User: Which surface of the target does this antibody Fv cover? The target is a putative transcriptional regulator of a viral defense system, from Rufibacter.

Target: MEKFDQILLAVYVQVASLADPGDNPVTIASVQEALELTEQQLSVLLARLTEEGLIKISPIGTPPLLYLTRSGLARVRRKQNQAA

Starting design: VH: QVQLVQSGAEVKKPGSSVKVSCKASGGNFNRHAYGWVRQAPGQGLEWVGSVIASSGTANYARKFQGRVTITADKSSNIAYMELTSLRFEDTAVYYCARIFPALIGGVWNENTGGMDVWGQGTTVTVSS VL: QSALTQPPSASGSPGQSVTISCTGTYNNIGGGNSVSWYQQHAGKVPKLMIFEDNLRESGVPDRFSGSKSGNTASLTVSGLQAEDEADYYCSSYDKSSDSWVFGGGTKLTVL

Model: Mostly the target helix spanning Q40 to E51. The heavy chain (HC) covers S43, V44, A47, R48 and E51, while the light chain (LC) covers Q40, Q41, V44, L45, R48 and the N-terminus. Numbering is sequential along each chain. All structures and outcomes here are model predictions, untested by experiment.

User: I only have budget for variants that improve binding. Does HC I104→P with LC G32→L qualify?

Model: It qualifies; predicted binding goes up, and both substitutions are kept. HC 104 makes no lasting contact either way, and LC L32 only grazes target Q40. HC P101 now rests against target A47 in place of HC W108, and LC S58 reaches target M1, while HC N28 loses its backbone hydrogen bond to target E51. Proline may stiffen CDR-H3, but neither substitution is isolated.

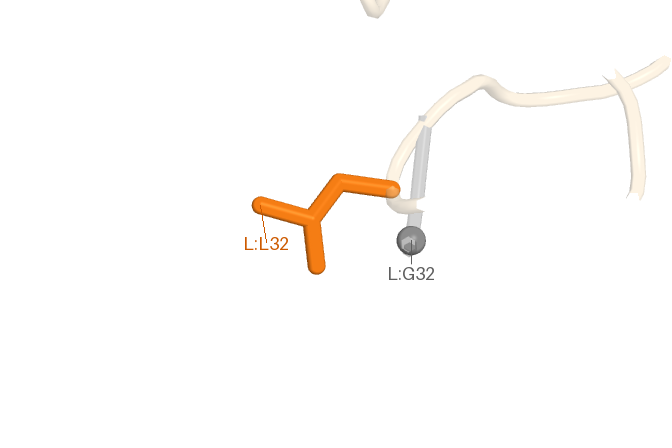
LC G32→L has no target residue near enough to draw; close-ups show old side chains in gray, new in orange and target residues in blue. Dashes in these pictures mark polar contacts in a single prediction; some don't hold up in repeat predictions, and the text doesn't count them.

User: Is HC N28→Y with HC R98→N an improvement or a regression over the best design so far?

Model: A large predicted regression, with no reliable placement on the target. HC N28, in CDR-H1, hydrogen-bonds to target E51, and HC R98 lies at that glutamate's edge. Removing a compact donor and a nearby positive charge together probably leaves the carboxylate poorly partnered.

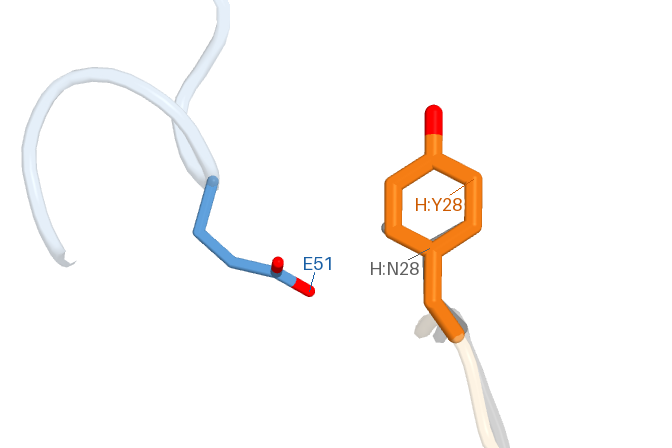
HC N28→Y is shown with target E51.

User: Were the binder to carry HC P101→H and LC L32→F, how would it fare?

Model: Likely far worse. Histidine only brushes target A47, where proline fits closely, and LC F32 is as marginal at target Q40 as leucine. HC A102 gains a backbone hydrogen bond to target S43, and LC S58 leaves target M1. These modest changes don't explain so large a drop.

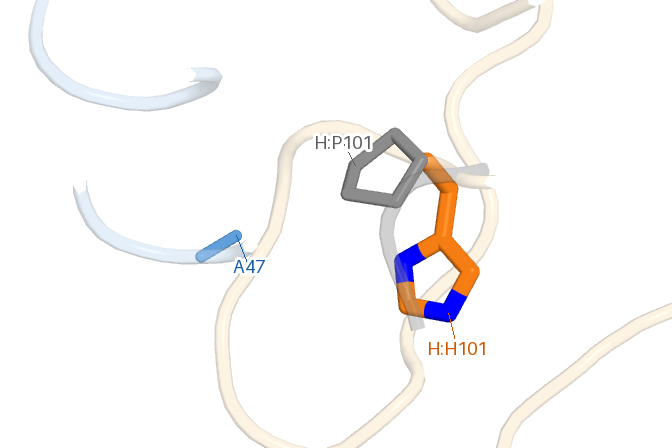
HC P101→H is shown with target A47.

User: Is HC F100→E with LC R56→L bad news for binding?

Model: Yes, very bad news in the prediction, which settles on no clear complex. HC F100, in CDR-H3, lies against target V44 and R48, and LC R56 forms a salt bridge with target E2. The variant puts a charge against a nonpolar patch and removes an ion pair; either could be costly.

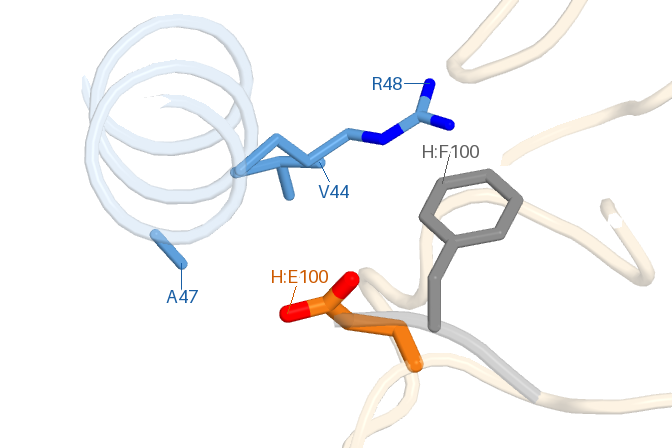
HC F100→E, laid onto the earlier design's pose, is shown with target V44, A47 and R48.

User: How would you characterise the impact of HC A102→V and HC D116→Y on the bound state?

Model: It is predicted to be destabilised. HC D116 forms a salt bridge with target R48, whereas tyrosine merely leans on it, and HC V102 loses alanine's faint contact with target E51. The binder moves, bringing HC L103 to target S43 and LC S58 and G59 to target F4 and E2. Those contacts apparently don't replace the charge pairing.

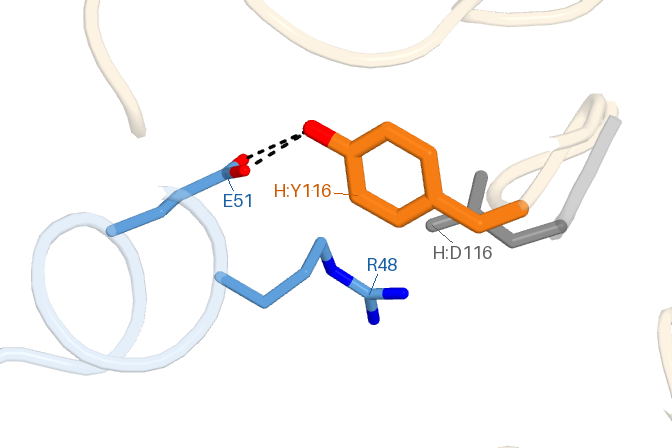
HC D116→Y is shown with target R48 and E51.

User: Does LC S34→R with LC F51→I qualify for my budget?

Model: It doesn't; predicted binding falls steeply, and the placement becomes uncertain. LC F51, a framework residue, covers target M1, V44 and L45, a nonpolar patch that the smaller, branched isoleucine may not span. LC S34 only skims target Q40, and arginine could crowd that spot.

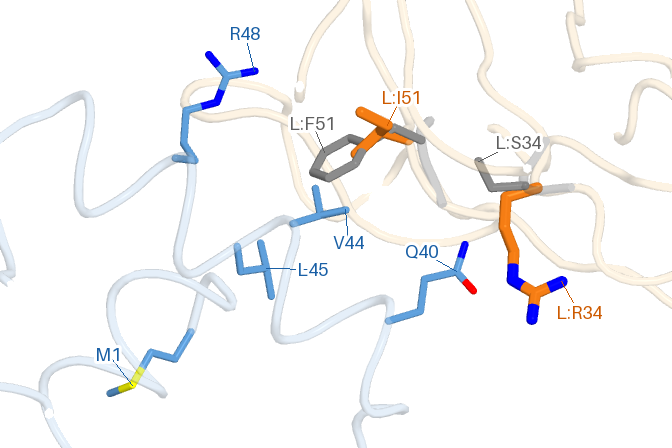
LC F51→I and S34→R are shown with target M1, Q40, V44, L45 and R48.

User: Is HC G106→D with LC S58→N an improvement or a regression?

Model: A severe predicted regression, without a convincing complex. HC G106 has no persistent contact, and LC S58 sits against target M1. The contacts explain little, though CDR-H3 may need glycine's backbone freedom.

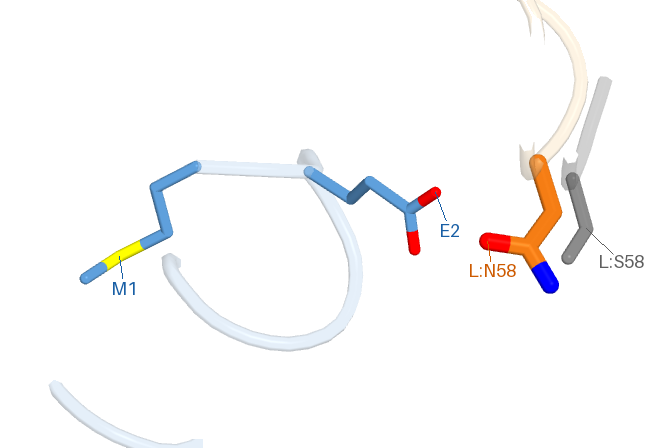
LC S58→N is shown with target M1 and E2.

User: How would a binder with HC H32→F, HC G106→L, LC F51→Y and LC L55→F fare?

Model: Likely far worse, with no dependable arrangement. LC F51 and L55 share target L45, and L55 also meets target K3 and Q41, so an added hydroxyl and a bulkier ring may overfill that site. The variant also removes a polar group near target E51, at HC 32, and replaces the loop glycine again, so blame can't be assigned.

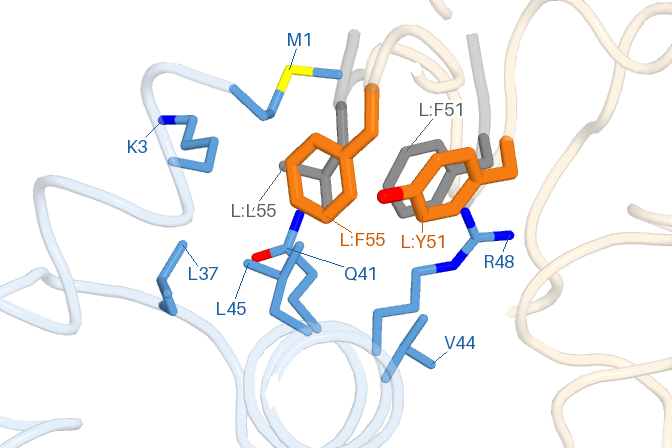
LC L55→F and F51→Y are shown with target M1, K3, L37, Q41, V44, L45 and R48.

User: Is HC I52→T with HC V107→F bad news?

Model: No, it is predicted to be good news, and both join the best design so far. HC V107 has no stable contact, but phenylalanine reaches target S43, L46 and I57, and its backbone hydrogen-bonds to S43. Covering more nonpolar surface plausibly helps, though HC 52, away from the target in both forms, could contribute indirectly.

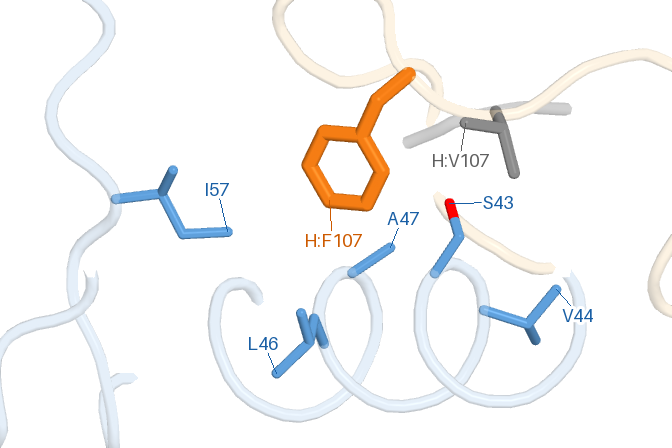
HC V107→F is shown with target S43, V44, L46, A47 and I57.

User: What do HC L103→G and HC G114→L do to the bound state?

Model: They are predicted to destabilise it. Neither original residue holds the target at this stage; HC L114 now lies against target R48, while G103 stays free. The binder resettles, with HC F100 gaining target A47 and E51, but HC H32 loses a hydrogen bond to E51 and HC T112 leaves target Q40. In this setting the losses seem to outweigh the gains.

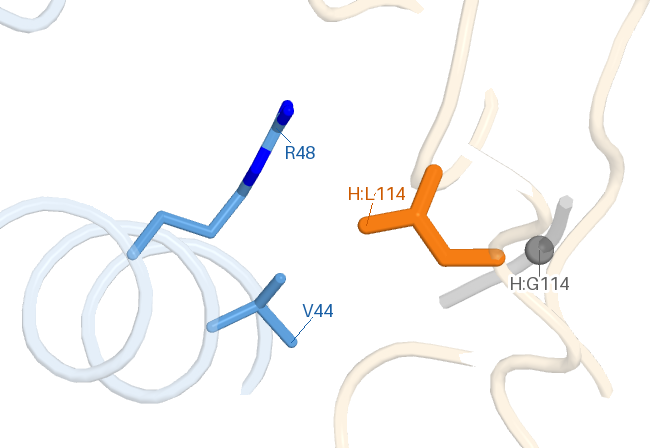
HC G114→L is shown with target V44 and R48.

User: Does the combination of HC A102→L, HC L103→P, HC W108→K and LC N54→D earn a place in the budget?

Model: It doesn't; predicted binding drops sharply, leaving no trustworthy complex. LC N54 hydrogen-bonds to target Q41, and aspartate lacks its side-chain donor. The three HC residues touch the target lightly at most, but added bulk, a proline and a charge could reshape CDR-H3.

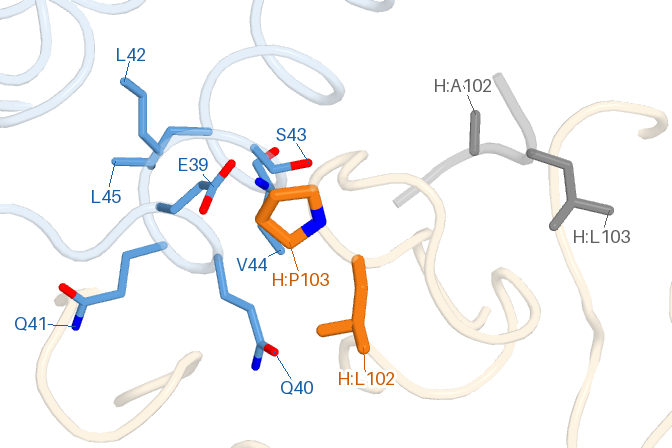
HC A102→L and L103→P, laid onto the earlier design's pose, are shown with target E39 through L45.

User: Improvement or regression for HC T112→G with LC F51→T, L55→K and S58→A?

Model: A large predicted regression, with the binding position unresolved. LC F51 and L55 cover target V44 and L45; threonine probably covers less, and lysine brings a positive charge near target K3. HC T112's contact with target Q40 and LC S58's slight one with target M1 are also at stake.

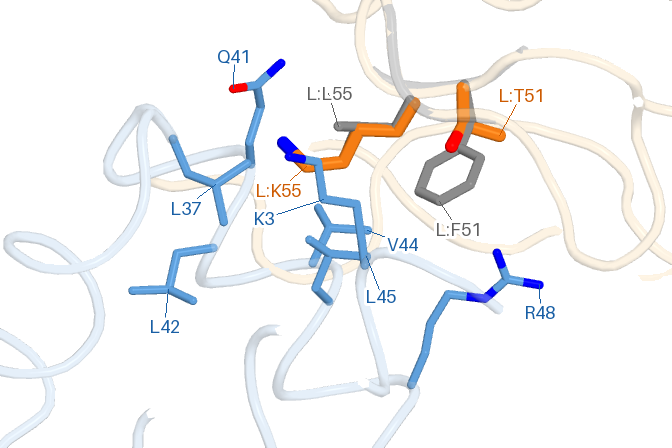
LC L55→K and F51→T, laid onto the earlier design's pose, are shown with target K3, L37, Q41, L42, V44, L45 and R48.

User: Were the binder to carry HC W108→K and LC W100→V, how would it compare?

Model: Likely far worse, with no well-defined complex. HC W108 just grazes target S43, and LC W100, in CDR-L3, makes no lasting contact, so the interface doesn't explain this. LC W100 may support the loops from within, or lysine may be unsuitable at HC 108.

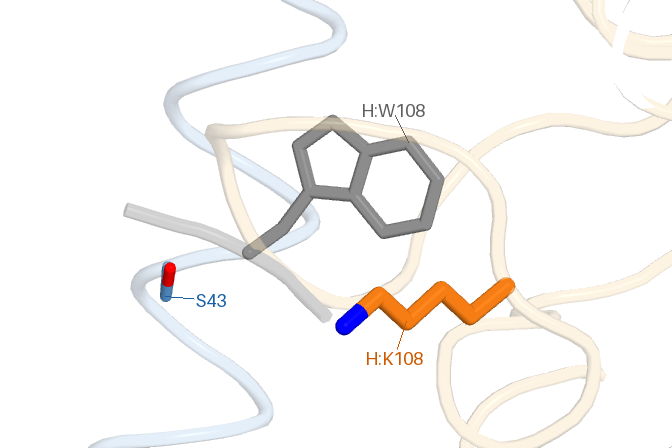
HC W108→K, laid onto the earlier design's pose, is shown with target S43.

User: Is LC N54→Y with LC L55→W bad news?

Model: Yes, the prediction is very bad, and no placement is credible. In CDR-L2, N54 hydrogen-bonds to target Q41 while L55 fits against target K3, Q41 and L45. Two large rings probably disrupt that close fit.

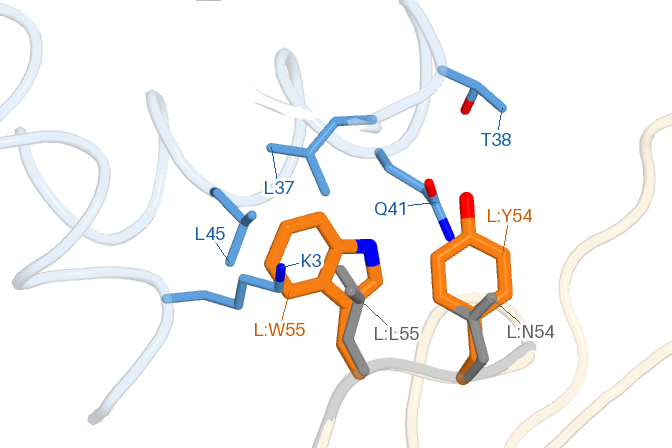
LC L55→W and N54→Y are shown with target K3, L37, T38, Q41 and L45.

User: How do HC P101→L, L103→G, W108→E and G114→L together affect the bound state?

Model: It is predicted to be stabilised, and all four are kept. As the binder repositions, HC G103 gains a backbone hydrogen bond to target S43, and L114 lies against target R48. HC E108 meets target A47, which L101 touches more lightly than proline does. HC N28 hydrogen-bonds to target E51 through backbone and side chain. In exchange, HC F100 leaves target V44, F107 leaves I57, and T112 leaves Q40.

L103→G and G114→L fare worse by themselves, so P101→L, W108→E or both make the difference, perhaps by changing how the loop sits.

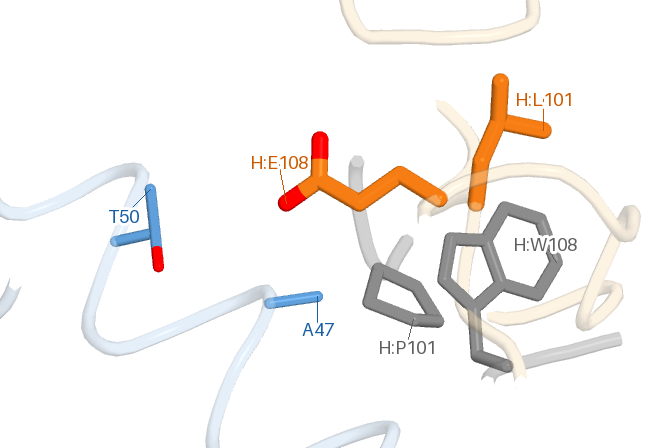
HC W108→E and P101→L are shown with target A47 and T50, with the old binder laid onto the new pose.

User: Does HC F100→E with LC L55→E qualify on my budget?

Model: It doesn't; predicted binding goes far down. HC F100 covers target A47, R48 and E51, and LC L55 covers target K3, Q41 and L45. The variant docks differently, with HC E100 forming a salt bridge to target R70 and LC E55 to target R78. The original site seems to need nonpolar side chains here, and ion pairs elsewhere don't compensate.

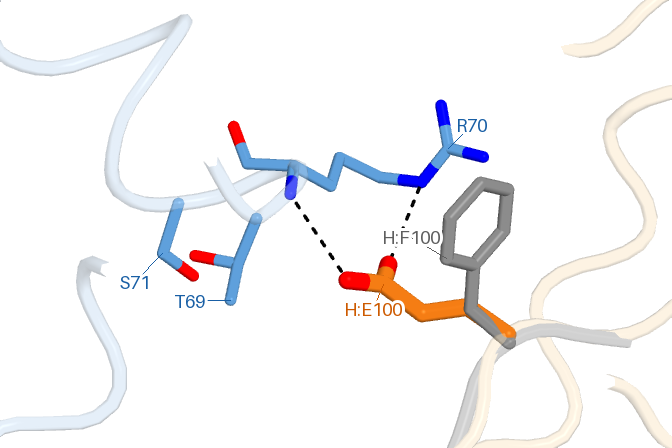
HC F100→E is shown with target T69, R70 and S71, with the old binder laid onto the new pose.

User: Which design is best overall, and what does this target want?

Model: The best carries HC I52→T, P101→L, L103→G, I104→P, V107→F, W108→E and G114→L, plus LC G32→L. It is predicted to bind far better than the start, with moderate confidence in the interface.

Final design: VH: QVQLVQSGAEVKKPGSSVKVSCKASGGNFNRHAYGWVRQAPGQGLEWVGSVTASSGTANYARKFQGRVTITADKSSNIAYMELTSLRFEDTAVYYCARIFLAGPGGFENENTGLMDVWGQGTTVTVSS VL: QSALTQPPSASGSPGQSVTISCTGTYNNIGGLNSVSWYQQHAGKVPKLMIFEDNLRESGVPDRFSGSKSGNTASLTVSGLQAEDEADYYCSSYDKSSDSWVFGGGTKLTVL

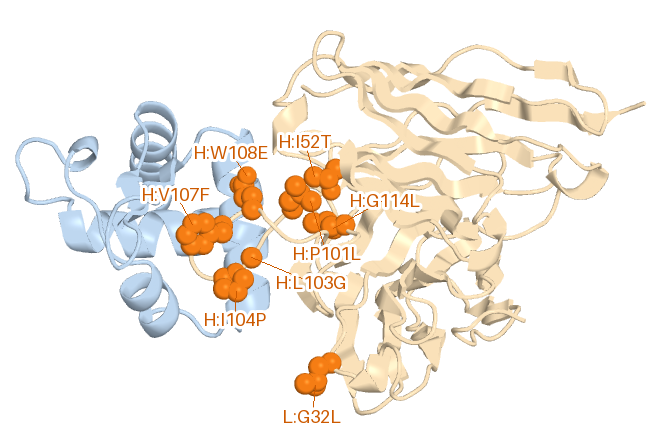
The final complex shows the target in pale blue and the binder in pale orange, with side chains that differ from the start as orange spheres.

The predictions favor nonpolar cover along the helix: phenylalanine at HC 100 over target A47 and R48, phenylalanine at LC 51 over V44 and L45, and leucine at LC 55 beside L45. Around these, they favor matched polar partners. Target E51 takes donors and positive charges from HC N28, R31, H32 and R98; target R48 takes the acids HC D116 and LC E57; and target Q41 takes hydrogen bonds from LC N54 and the LC E52 backbone. At target S43, a small HC A102 and the backbone of G103 fit.

They disfavor charging or resizing the nonpolar anchors, removing those polar partners, replacing HC G106, and lysine at HC 108. Much of CDR-H3 has more room for change, but its substitutions depend on one another. Because every variant combines several, each single-position preference remains an inference.